# Side-chain swaps in a minibinder against the NAT10/TcmA helicase domain

A lysine at the end of a glycine-rich stretch was the most distinctive residue of the binding site. It belonged to the target, a eukaryotic RNA cytidine acetyltransferase NAT10/TcmA helicase domain-containing protein, of which the sequence here may be one domain. All structures and outcomes were predicted by a model rather than measured, and real binding may differ.

Target sequence: MTRDQAKALLTFVEAIADKSLRATVTLTAARGRGKSAALGLAMAAAIAYGYSNIFVTSPSPENLKTLFEFVFKGLDALGYEEHLDYDLVQSTNPALNKAIVRINIFRNHRQTVQYIHPEDAHVLGQAELLVIDEAAAIPLPMVRKLMGPAWR

Starting 82-residue binder: SPPYIEIGEGPYAALSLIQAVELIAERSPPKEEEILRTAKALLKILLPEYDEEKREELEELAEEMKEEDPFFYRAVKEVFNE

The two are predicted to dock like this:
Amino acid sequence: MTRDQAKALLTFVEAIADKSLRATVTLTAARGRGKSAALGLAMAAAIAYGYSNIFVTSPSPENLKTLFEFVFKGLDALGYEEHLDYDLVQSTNPALNKAIVRINIFRNHRQTVQYIHPEDAHVLGQAELLVIDEAAAIPLPMVRKLMGPAWR
Amino acid sequence: SPPYIEIGEGPYAALSLIQAVELIAERSPPKEEEILRTAKALLKILLPEYDEEKREELEELAEEMKEEDPFFYRAVKEVFNE
């Protein structure tokens, strides 16, 4: 058992004990189709398990094409149906080629996946899940601000 | 520190996915068998992204992780055995 594994266990115990302040789960990935696919599938799991406030970022919403492809494949595998259980919001900015910027989910309760630009870390409210795709392409000071206490 | 996972390379992306599912599920009260069904369903979506070499590496990783993450081991073995 490594020291890092012991610290991770203690962190989980502390988060569970503090039910009034749920710590944000953070998932990051460097560039790579398989990494973006895994991120998207993990987001689908979070949606299925009732996470209400999910934020996703990357250098641009256009960079999330693979991630969202796998969010939808994951949601389909978990029994979600577009227009019955969720709707997409696409950017109206012509430069972004209708990139998805939000998913509104309304199967059991209201849940959202919201794209934020890395510069806009201040709009992160109490996020239950934060996903950072292509993290190496985001300036390091912005990544540190986005991750907050999760930054090592 | 808050819970955090960086998605790994190649077959480690599948490990990272399953570990993320485990972490996500701990904060919500689904039954263990439901968590396994979810993990297997998502892994089946990820597997077509892998060529034969990566699938072999994933199976080897599952054997290596049998003691450290038996849930990951079981999910991978059950998906490959169906």

That lysine, target Lys35, formed a salt bridge with binder Glu9. Binder Pro3, Ile5 and Ile7 made backbone hydrogen bonds with the target strand carrying Thr26 and Thr28, while two binder helices covered a largely hydrophobic surface around target Leu41, Ala45 and Tyr49. Each mutant was compared with the baseline, meaning the best design up to that point.

## Tyr4 to Ser

Tyr4, on the binder's strand, lay against target Thr26, Thr28 and Met147 and hydrogen-bonded to Thr28. The swap to Ser rendered the binder more potent in predicted binding, and it was kept. Ser4 retained only the Thr26 contact, while binder Pro2 reached target Ala23. Removing the ring may have let the strand settle, although the contacts offered no clear explanation.

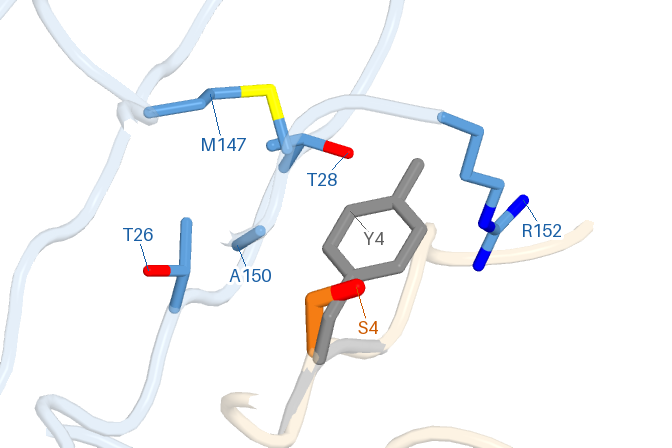
Tyr4 to Ser, with the old side chain gray, the new one orange, and target residues including Thr26, Thr28 and Met147 blue. In every panel, a dashed line is a polar contact in that particular model; some don't hold up in repeat predictions, and the text doesn't count them.

## Ile24 to Met

Ile24, in the binder's first helix, touched target Ala45, Ala46, Tyr49 and Tyr51. Carrying Met here, the binder formed a stronger predicted interaction than the baseline, and the swap was carried forward. Met24 kept those neighbors and added target Ala42 and Leu129, though a backbone hydrogen bond to Tyr51 and a few contacts elsewhere disappeared. The longer, unbranched side chain probably filled the hydrophobic pocket better.

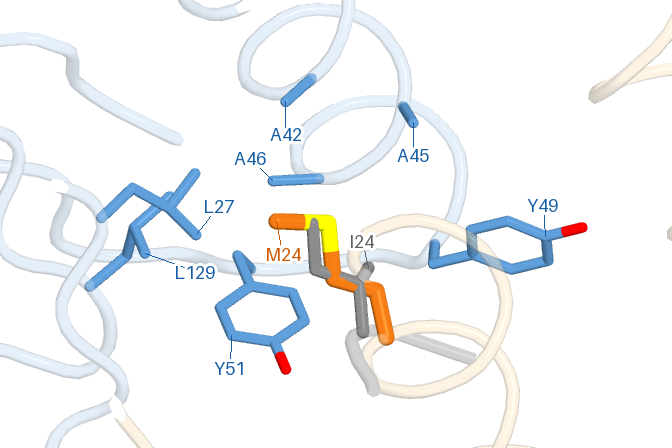
Ile24 to Met among target Ala42, Ala45, Ala46, Tyr49, Tyr51 and Leu129.

## Ser28 to Lys

Ser28, in a binder loop, had no lasting contact with the target. With Lys in its place, the binder ended up binding far worse in the prediction, and the swap was dropped. Lys28 found no partner either, and the binder docked differently. The contacts did not reveal why.

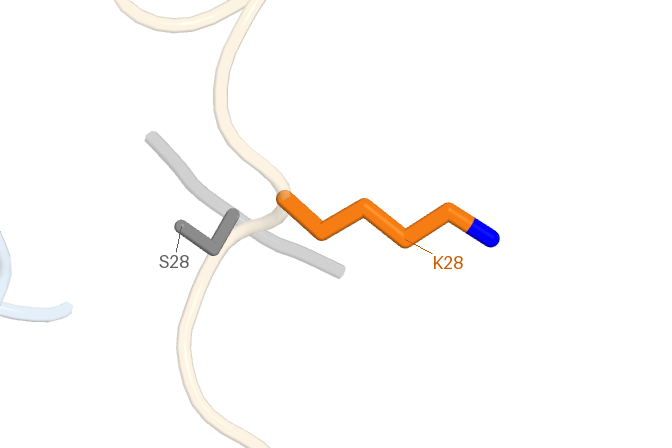
Ser28 to Lys, with the old binder overlaid on the new pose and no target residue near enough to draw.

## Leu42 to Ile

Leu42, in the binder's second helix, nestled among target Leu41, Ala45, Gly74 and Leu78. The model indicated impaired binding for Ile, so Leu stayed. Ile42 reached only Leu41, and binder Met24 lost target Ala45, although the first helix gained other contacts. Branching nearer the backbone probably left Ile unable to span this pocket.

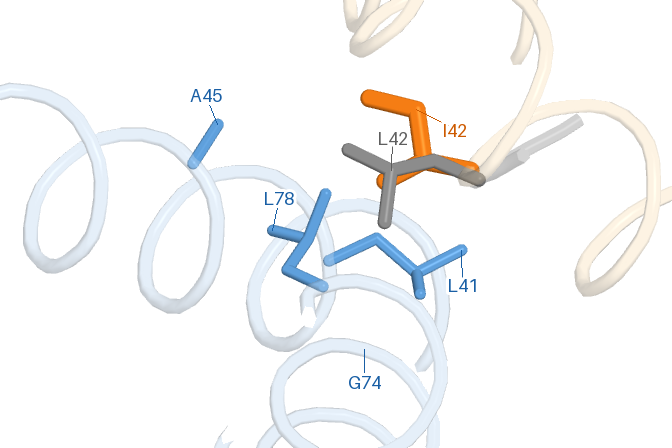
Leu42 to Ile beside target Leu41, Ala45, Gly74 and Leu78.

## Pro2 to Asn, Ala25 to Gly and Leu46 to Phe

Binder Pro2, near the N-terminus, rested on target Ala150, first-helix Ala25 on target Tyr49, and second-helix Leu46 on target Ala38 and Leu41. The three swaps were predicted to render the binder far less potent and were discarded. In a changed pose, Asn2 grazed target Arg22, Gly25 had no steady partner, and Phe46 added target Gln5, Leu9 and Ala37. The ring may have displaced the binder, or Gly may have loosened its helix, but no swap was tested alone.

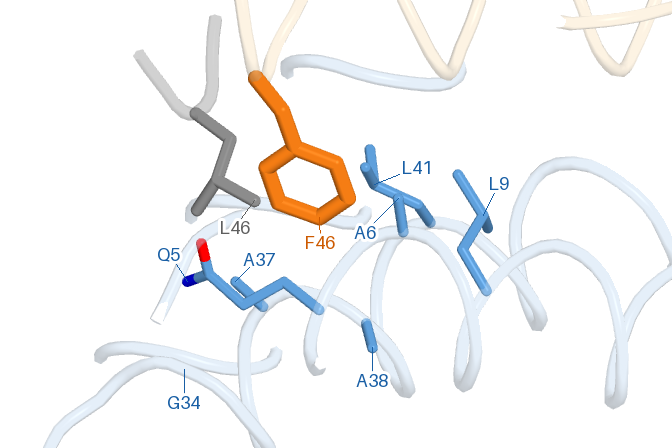
Leu46 to Phe with target Gln5, Leu9, Ala37, Ala38 and Leu41.

## Ser1 to Trp, Ala13 to Glu and Met24 to Val

Binder Ser1 brushed target Ala150, first-helix Ala13 brushed target Gly34 and Ala38, and Met24 filled its pocket. Carrying all three swaps, the binder formed a far weaker modelled interaction than the baseline, which stood. The binder shifted, with Trp1 near target Leu140 and Trp151, the Glu13 backbone bonded to target Ala29, and Val24 against target Glu128. Shortening residue 24 plausibly contributed, though its share could not be separated.

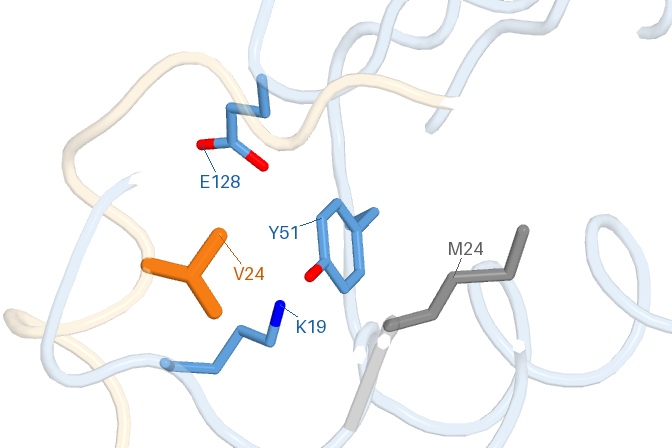
Met24 to Val near target Lys19, Tyr51 and Glu128, with the old binder overlaid on the new pose.

## Glu49 to Asn

Glu49, in the binder's second helix, formed a salt bridge with target Arg33 and leaned on target Phe70. As for Asn, it left the binder with worse predicted binding and was not kept. Asn49 only skimmed Phe70, and binder Pro2 left target Ala150. The likely cause was that a shorter, neutral side chain could not replace the charge pair.

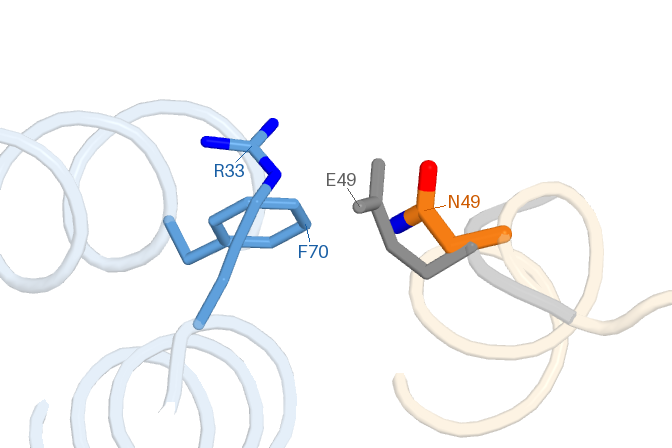
Glu49 to Asn beside target Arg33 and Phe70.

## Ala13 to Lys

Binder Ala13 made only glancing contact with target Gly34 and Ala38. For Lys here, the model returned greatly impaired binding, and the baseline was unchanged. The binder took another pose, with Lys13 against target Thr28. A long side chain may have been hard to accommodate in this particular sequence.

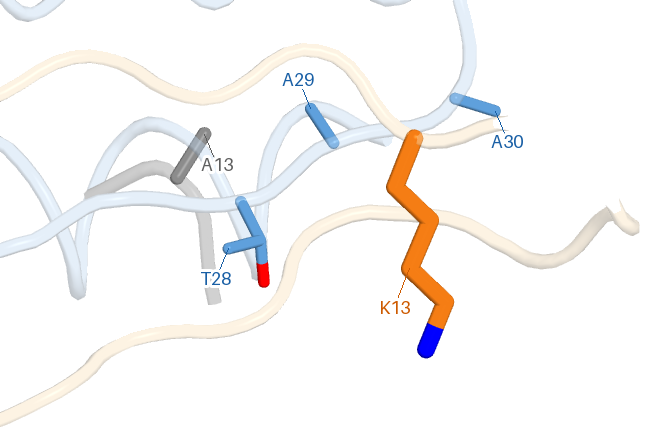
Ala13 to Lys near target Thr28, Ala29 and Ala30, with the old binder overlaid on the new pose.

## Pro3 to Val

Pro3, just before the binder's strand, shared a backbone hydrogen bond with target Thr26. Val rendered the binder much less potent in the computed complex and was rejected. In an altered pose, Val3 bonded to the backbone of target Thr24 and Thr26 and touched target Val25. Proline's rigidity may have mattered more for aligning the strand than these extra contacts did.

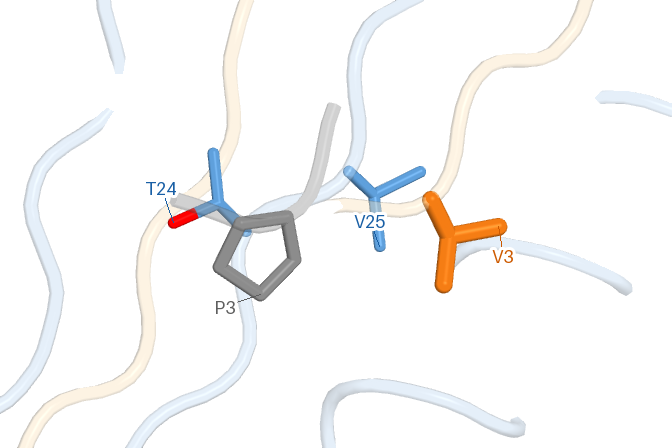
Pro3 to Val near target Thr24 and Val25, with the old binder overlaid on the new pose.

## Ala13 to Met

Binder Ala13, at the fringe of target Gly34 and Ala38, was next swapped for Met. Carrying it, the binder formed a weaker predicted interaction than the baseline, so Ala remained. The repositioned binder left Met13 in faint contact with target Val25 to Leu27, Ile132, Asp133 and Ala135. The added hydrophobic bulk apparently found no snug pocket.

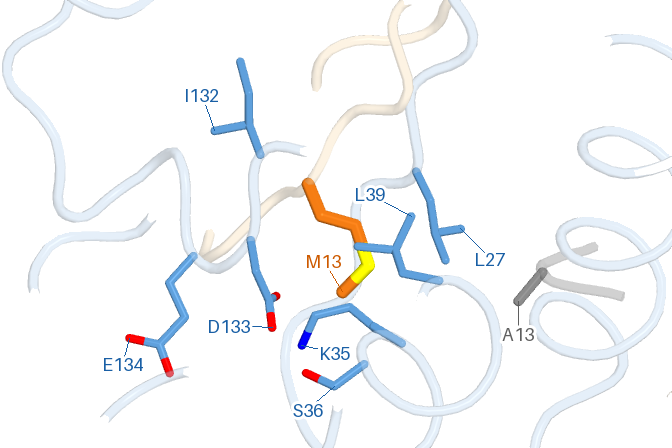
Ala13 to Met near target Leu27, Lys35, Ile132 and Asp133, with the old binder overlaid on the new pose.

## Pro3 to Gly, Ile5 to Pro and Arg27 to Lys

Binder Pro3 and Ile5 paired with the target strand, while first-helix Arg27 touched target Arg22 and Tyr51 and formed a salt bridge with target Glu128. This mutant ended up with far worse predicted binding and was set aside. Lys27 preserved the salt bridge, but Gly3 and Pro5 both lost their backbone bonds to target Thr26. Proline has no amide hydrogen to donate and glycine is very flexible, so weakened strand pairing was a plausible, though unisolated, cause.

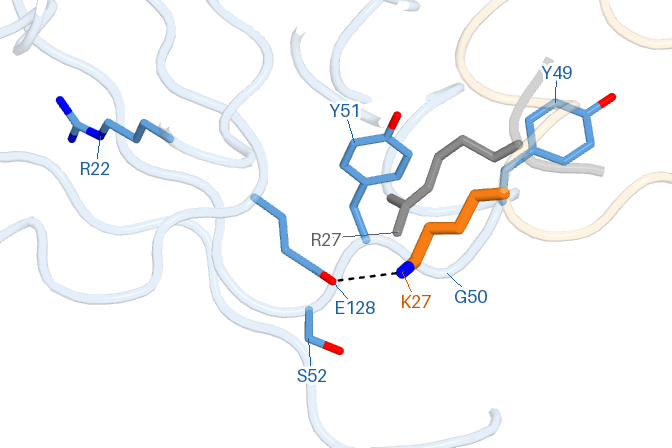
Arg27 to Lys with target Arg22, Gly50, Tyr51 and Glu128.

## Val21 to Ile, Leu23 to Tyr and Glu49 to Pro

In the binder's first helix, Val21 grazed target Ala45 and Tyr49, and Leu23 lay on target Val25. Binder Glu49 paired with target Arg33. The model showed impaired binding for the three swaps, and none was retained. Ile21 settled on Ala45 and Tyr23 stayed on Val25, but Pro49 had no steady contact, and binder Met24 lost target Tyr49 and Leu129. The missing salt bridge may have contributed, as with Asn49.

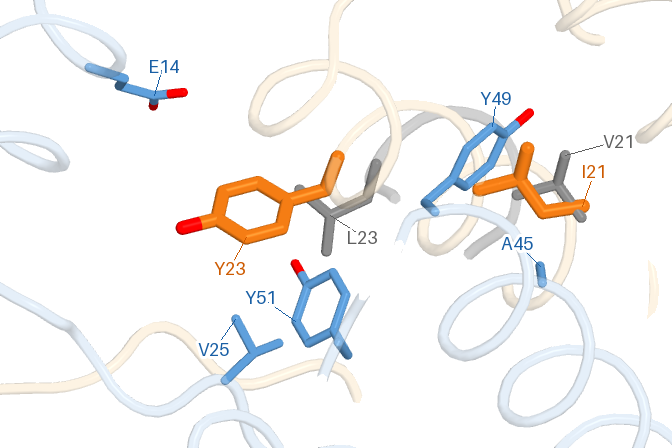
Leu23 to Tyr and Val21 to Ile with target Val25, Ala45, Tyr49 and Tyr51.

## Ser4 to Arg, Glu6 to Arg and Leu42 to Phe

On the binder's strand, Ser4 lightly touched target Thr26 and Met147, and Glu6 skimmed target Thr28. Binder Leu42 sat in its pocket by target Leu41 and Leu78. Together the swaps were expected to render the binder less potent, and the baseline held. The pose changed, with Arg4 hydrogen-bonding to the backbone of target Ala150 to Arg152, Arg6 hardly engaged, and Phe42 adding target Leu9. These gains did not explain the decline.

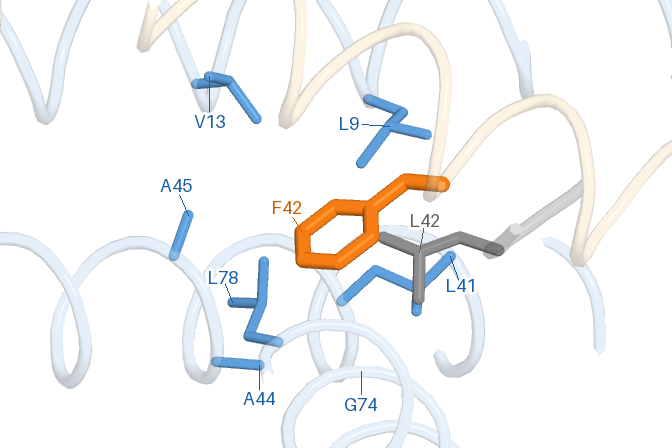
Leu42 to Phe among target Leu9, Leu41, Ala45, Gly74 and Leu78.

## Ile7 to Lys

Ile7, just past the binder's strand, bonded to the backbone of target Thr28 and fitted against target Ala29, Lys35 and Leu39. Carrying Lys instead, the binder formed a much weaker computed interaction than the baseline, and Ile was retained. The binder moved, leaving Lys7 without a stable contact. A positive charge was probably ill suited to a hydrophobic niche bordered by target Lys35.

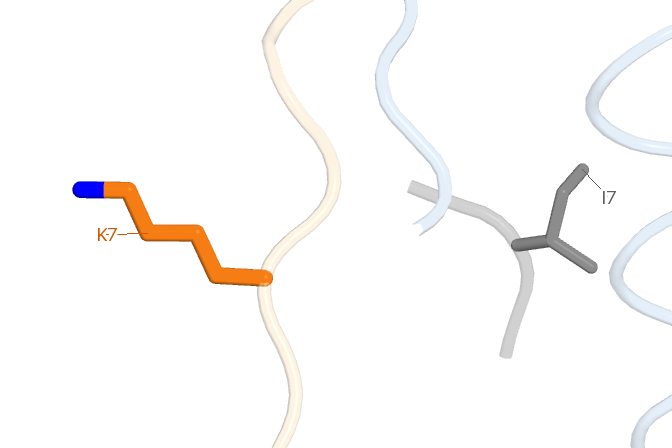
Ile7 to Lys, with the old binder overlaid on the new pose and no target residue near enough to draw.

## Glu9 to Asp, Arg27 to Gln and Thr38 to Ile

Binder Glu9, in a loop, paired with target Lys35, binder Arg27 paired with target Glu128, and second-helix Thr38 touched target Leu78. With these swaps, the binder ended up binding far worse in the model, and all were dropped. In the new pose Ile38 met target Ala45, Tyr49 and Leu78, but Asp9 was disengaged and Gln27 merely grazed target Lys19. Losing both salt bridges could have been either a cause or a consequence of the move.

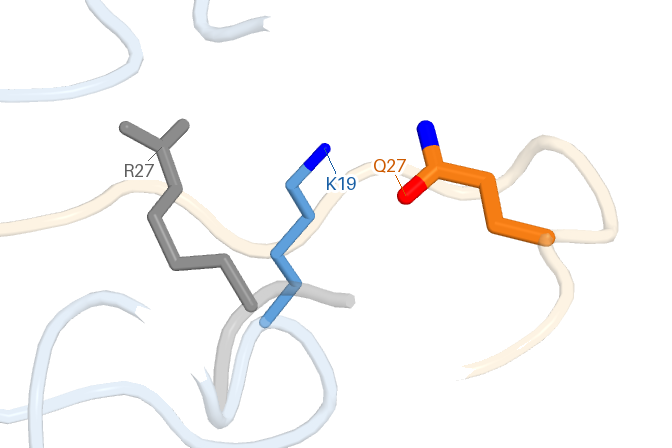
Arg27 to Gln near target Lys19, with the old binder overlaid on the new pose.

## Glu34 to Pro

Glu34, in the binder's second helix, had marginal contact with target Tyr49. The model's output for Pro was severely impaired binding, so the baseline stayed. Pro34 still brushed Tyr49, but the binder sat differently. Proline may have distorted the helix that presented binder Leu42 and Glu49.

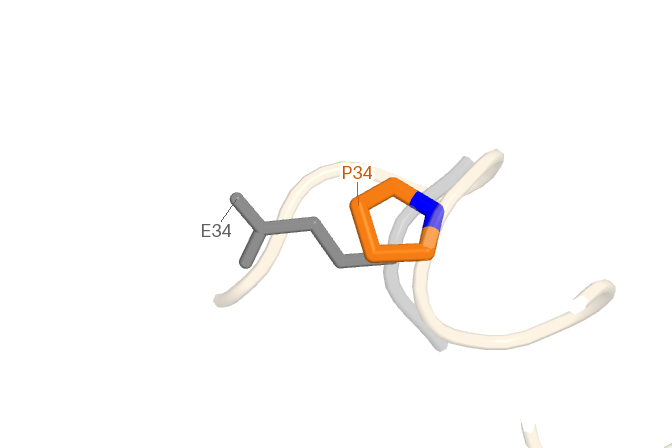
Glu34 to Pro, with the old binder overlaid on the new pose and no target residue near enough to draw.

## Ser4 to Pro

Binder Ser4 lay loosely beside target Thr26 and Met147. Pro was predicted to render the binder far less potent and was not adopted. Pro4 rested on target Thr24 in a different docking arrangement. Its constrained backbone probably suited the strand poorly, whereas Ser had removed bulk without that constraint.

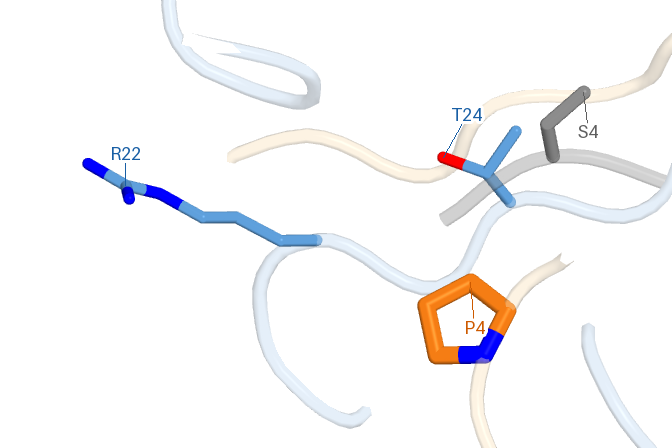
Ser4 to Pro near target Arg22 and Thr24, with the old binder overlaid on the new pose.

## Ala13 to Lys, Pro30 to Val and Pro48 to Lys

Binder Ala13 grazed target Gly34 and Ala38, while the binder's loop Pro30 and second-helix Pro48 had no consistent partners. Carrying the three swaps, the binder formed a stronger predicted interaction than the baseline and replaced it. Lys13 lay along target Gly34 and Lys35, Val30 skimmed target Tyr49, and Lys48 stayed unengaged. Binder Ile7 gained target Ala38, while Met24 lost target Tyr49 and Leu129. Since Lys13 alone had fared far worse, replacing one or both prolines may have let the helices accommodate it, but no single swap could be credited.

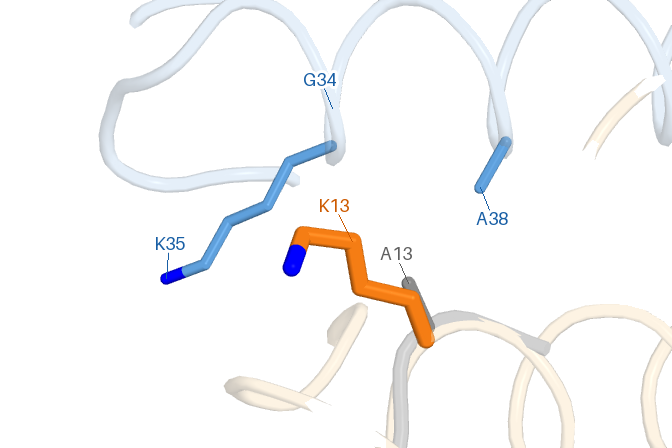
Ala13 to Lys beside target Gly34, Lys35 and Ala38.

## The resulting design

The best design combined Tyr4 to Ser, Ala13 to Lys, Ile24 to Met, Pro30 to Val and Pro48 to Lys. It was predicted to bind far better than the starting design, and its interface was modelled with confidence.

Final sequence: SPPSIEIGEGPYKALSLIQAVELMAERSPVKEEEILRTAKALLKILLKEYDEEKREELEELAEEMKEEDPFFYRAVKEVFNE

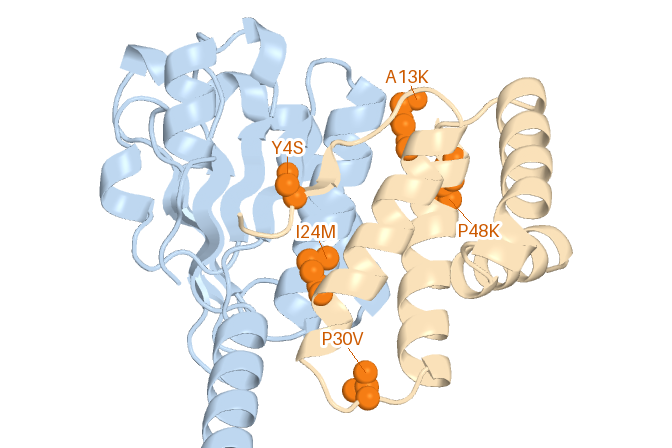
The final complex, with the target pale blue, the binder pale orange, and side chains that differ from the start as orange spheres.

## What the predictions favored

The predictions favored an extended binder segment whose backbone, at positions 3, 5 and 7, paired with target Thr26 and Thr28. It did best with Pro at 3, a small Ser at 4, and hydrophobic Ile at 5 and 7, facing target Leu27 and Leu39 respectively.

On the binder's helices, shape counted as well as hydrophobicity. Met outperformed Ile at 24, against target Ala42, Ala45, Ala46 and Tyr51, and Leu outperformed Ile at 42, between target Leu41 and Leu78. Binder Leu17, Ile45 and Leu46 completed the cover over target Leu41. Around this core, binder Glu9, Arg27 and Glu49 paired with target Lys35, Glu128 and Arg33 respectively, although only Glu49 was probed alone.

The predictions disfavored Pro at binder position 4 or 34, Val at 3, Lys at 7 or 28, and loss of the acid at 49. A long side chain at 13 was favored only as Lys alongside Val30 and Lys48. Every mutant that moved the binder into another pose had weaker predicted binding, even when it made new contacts.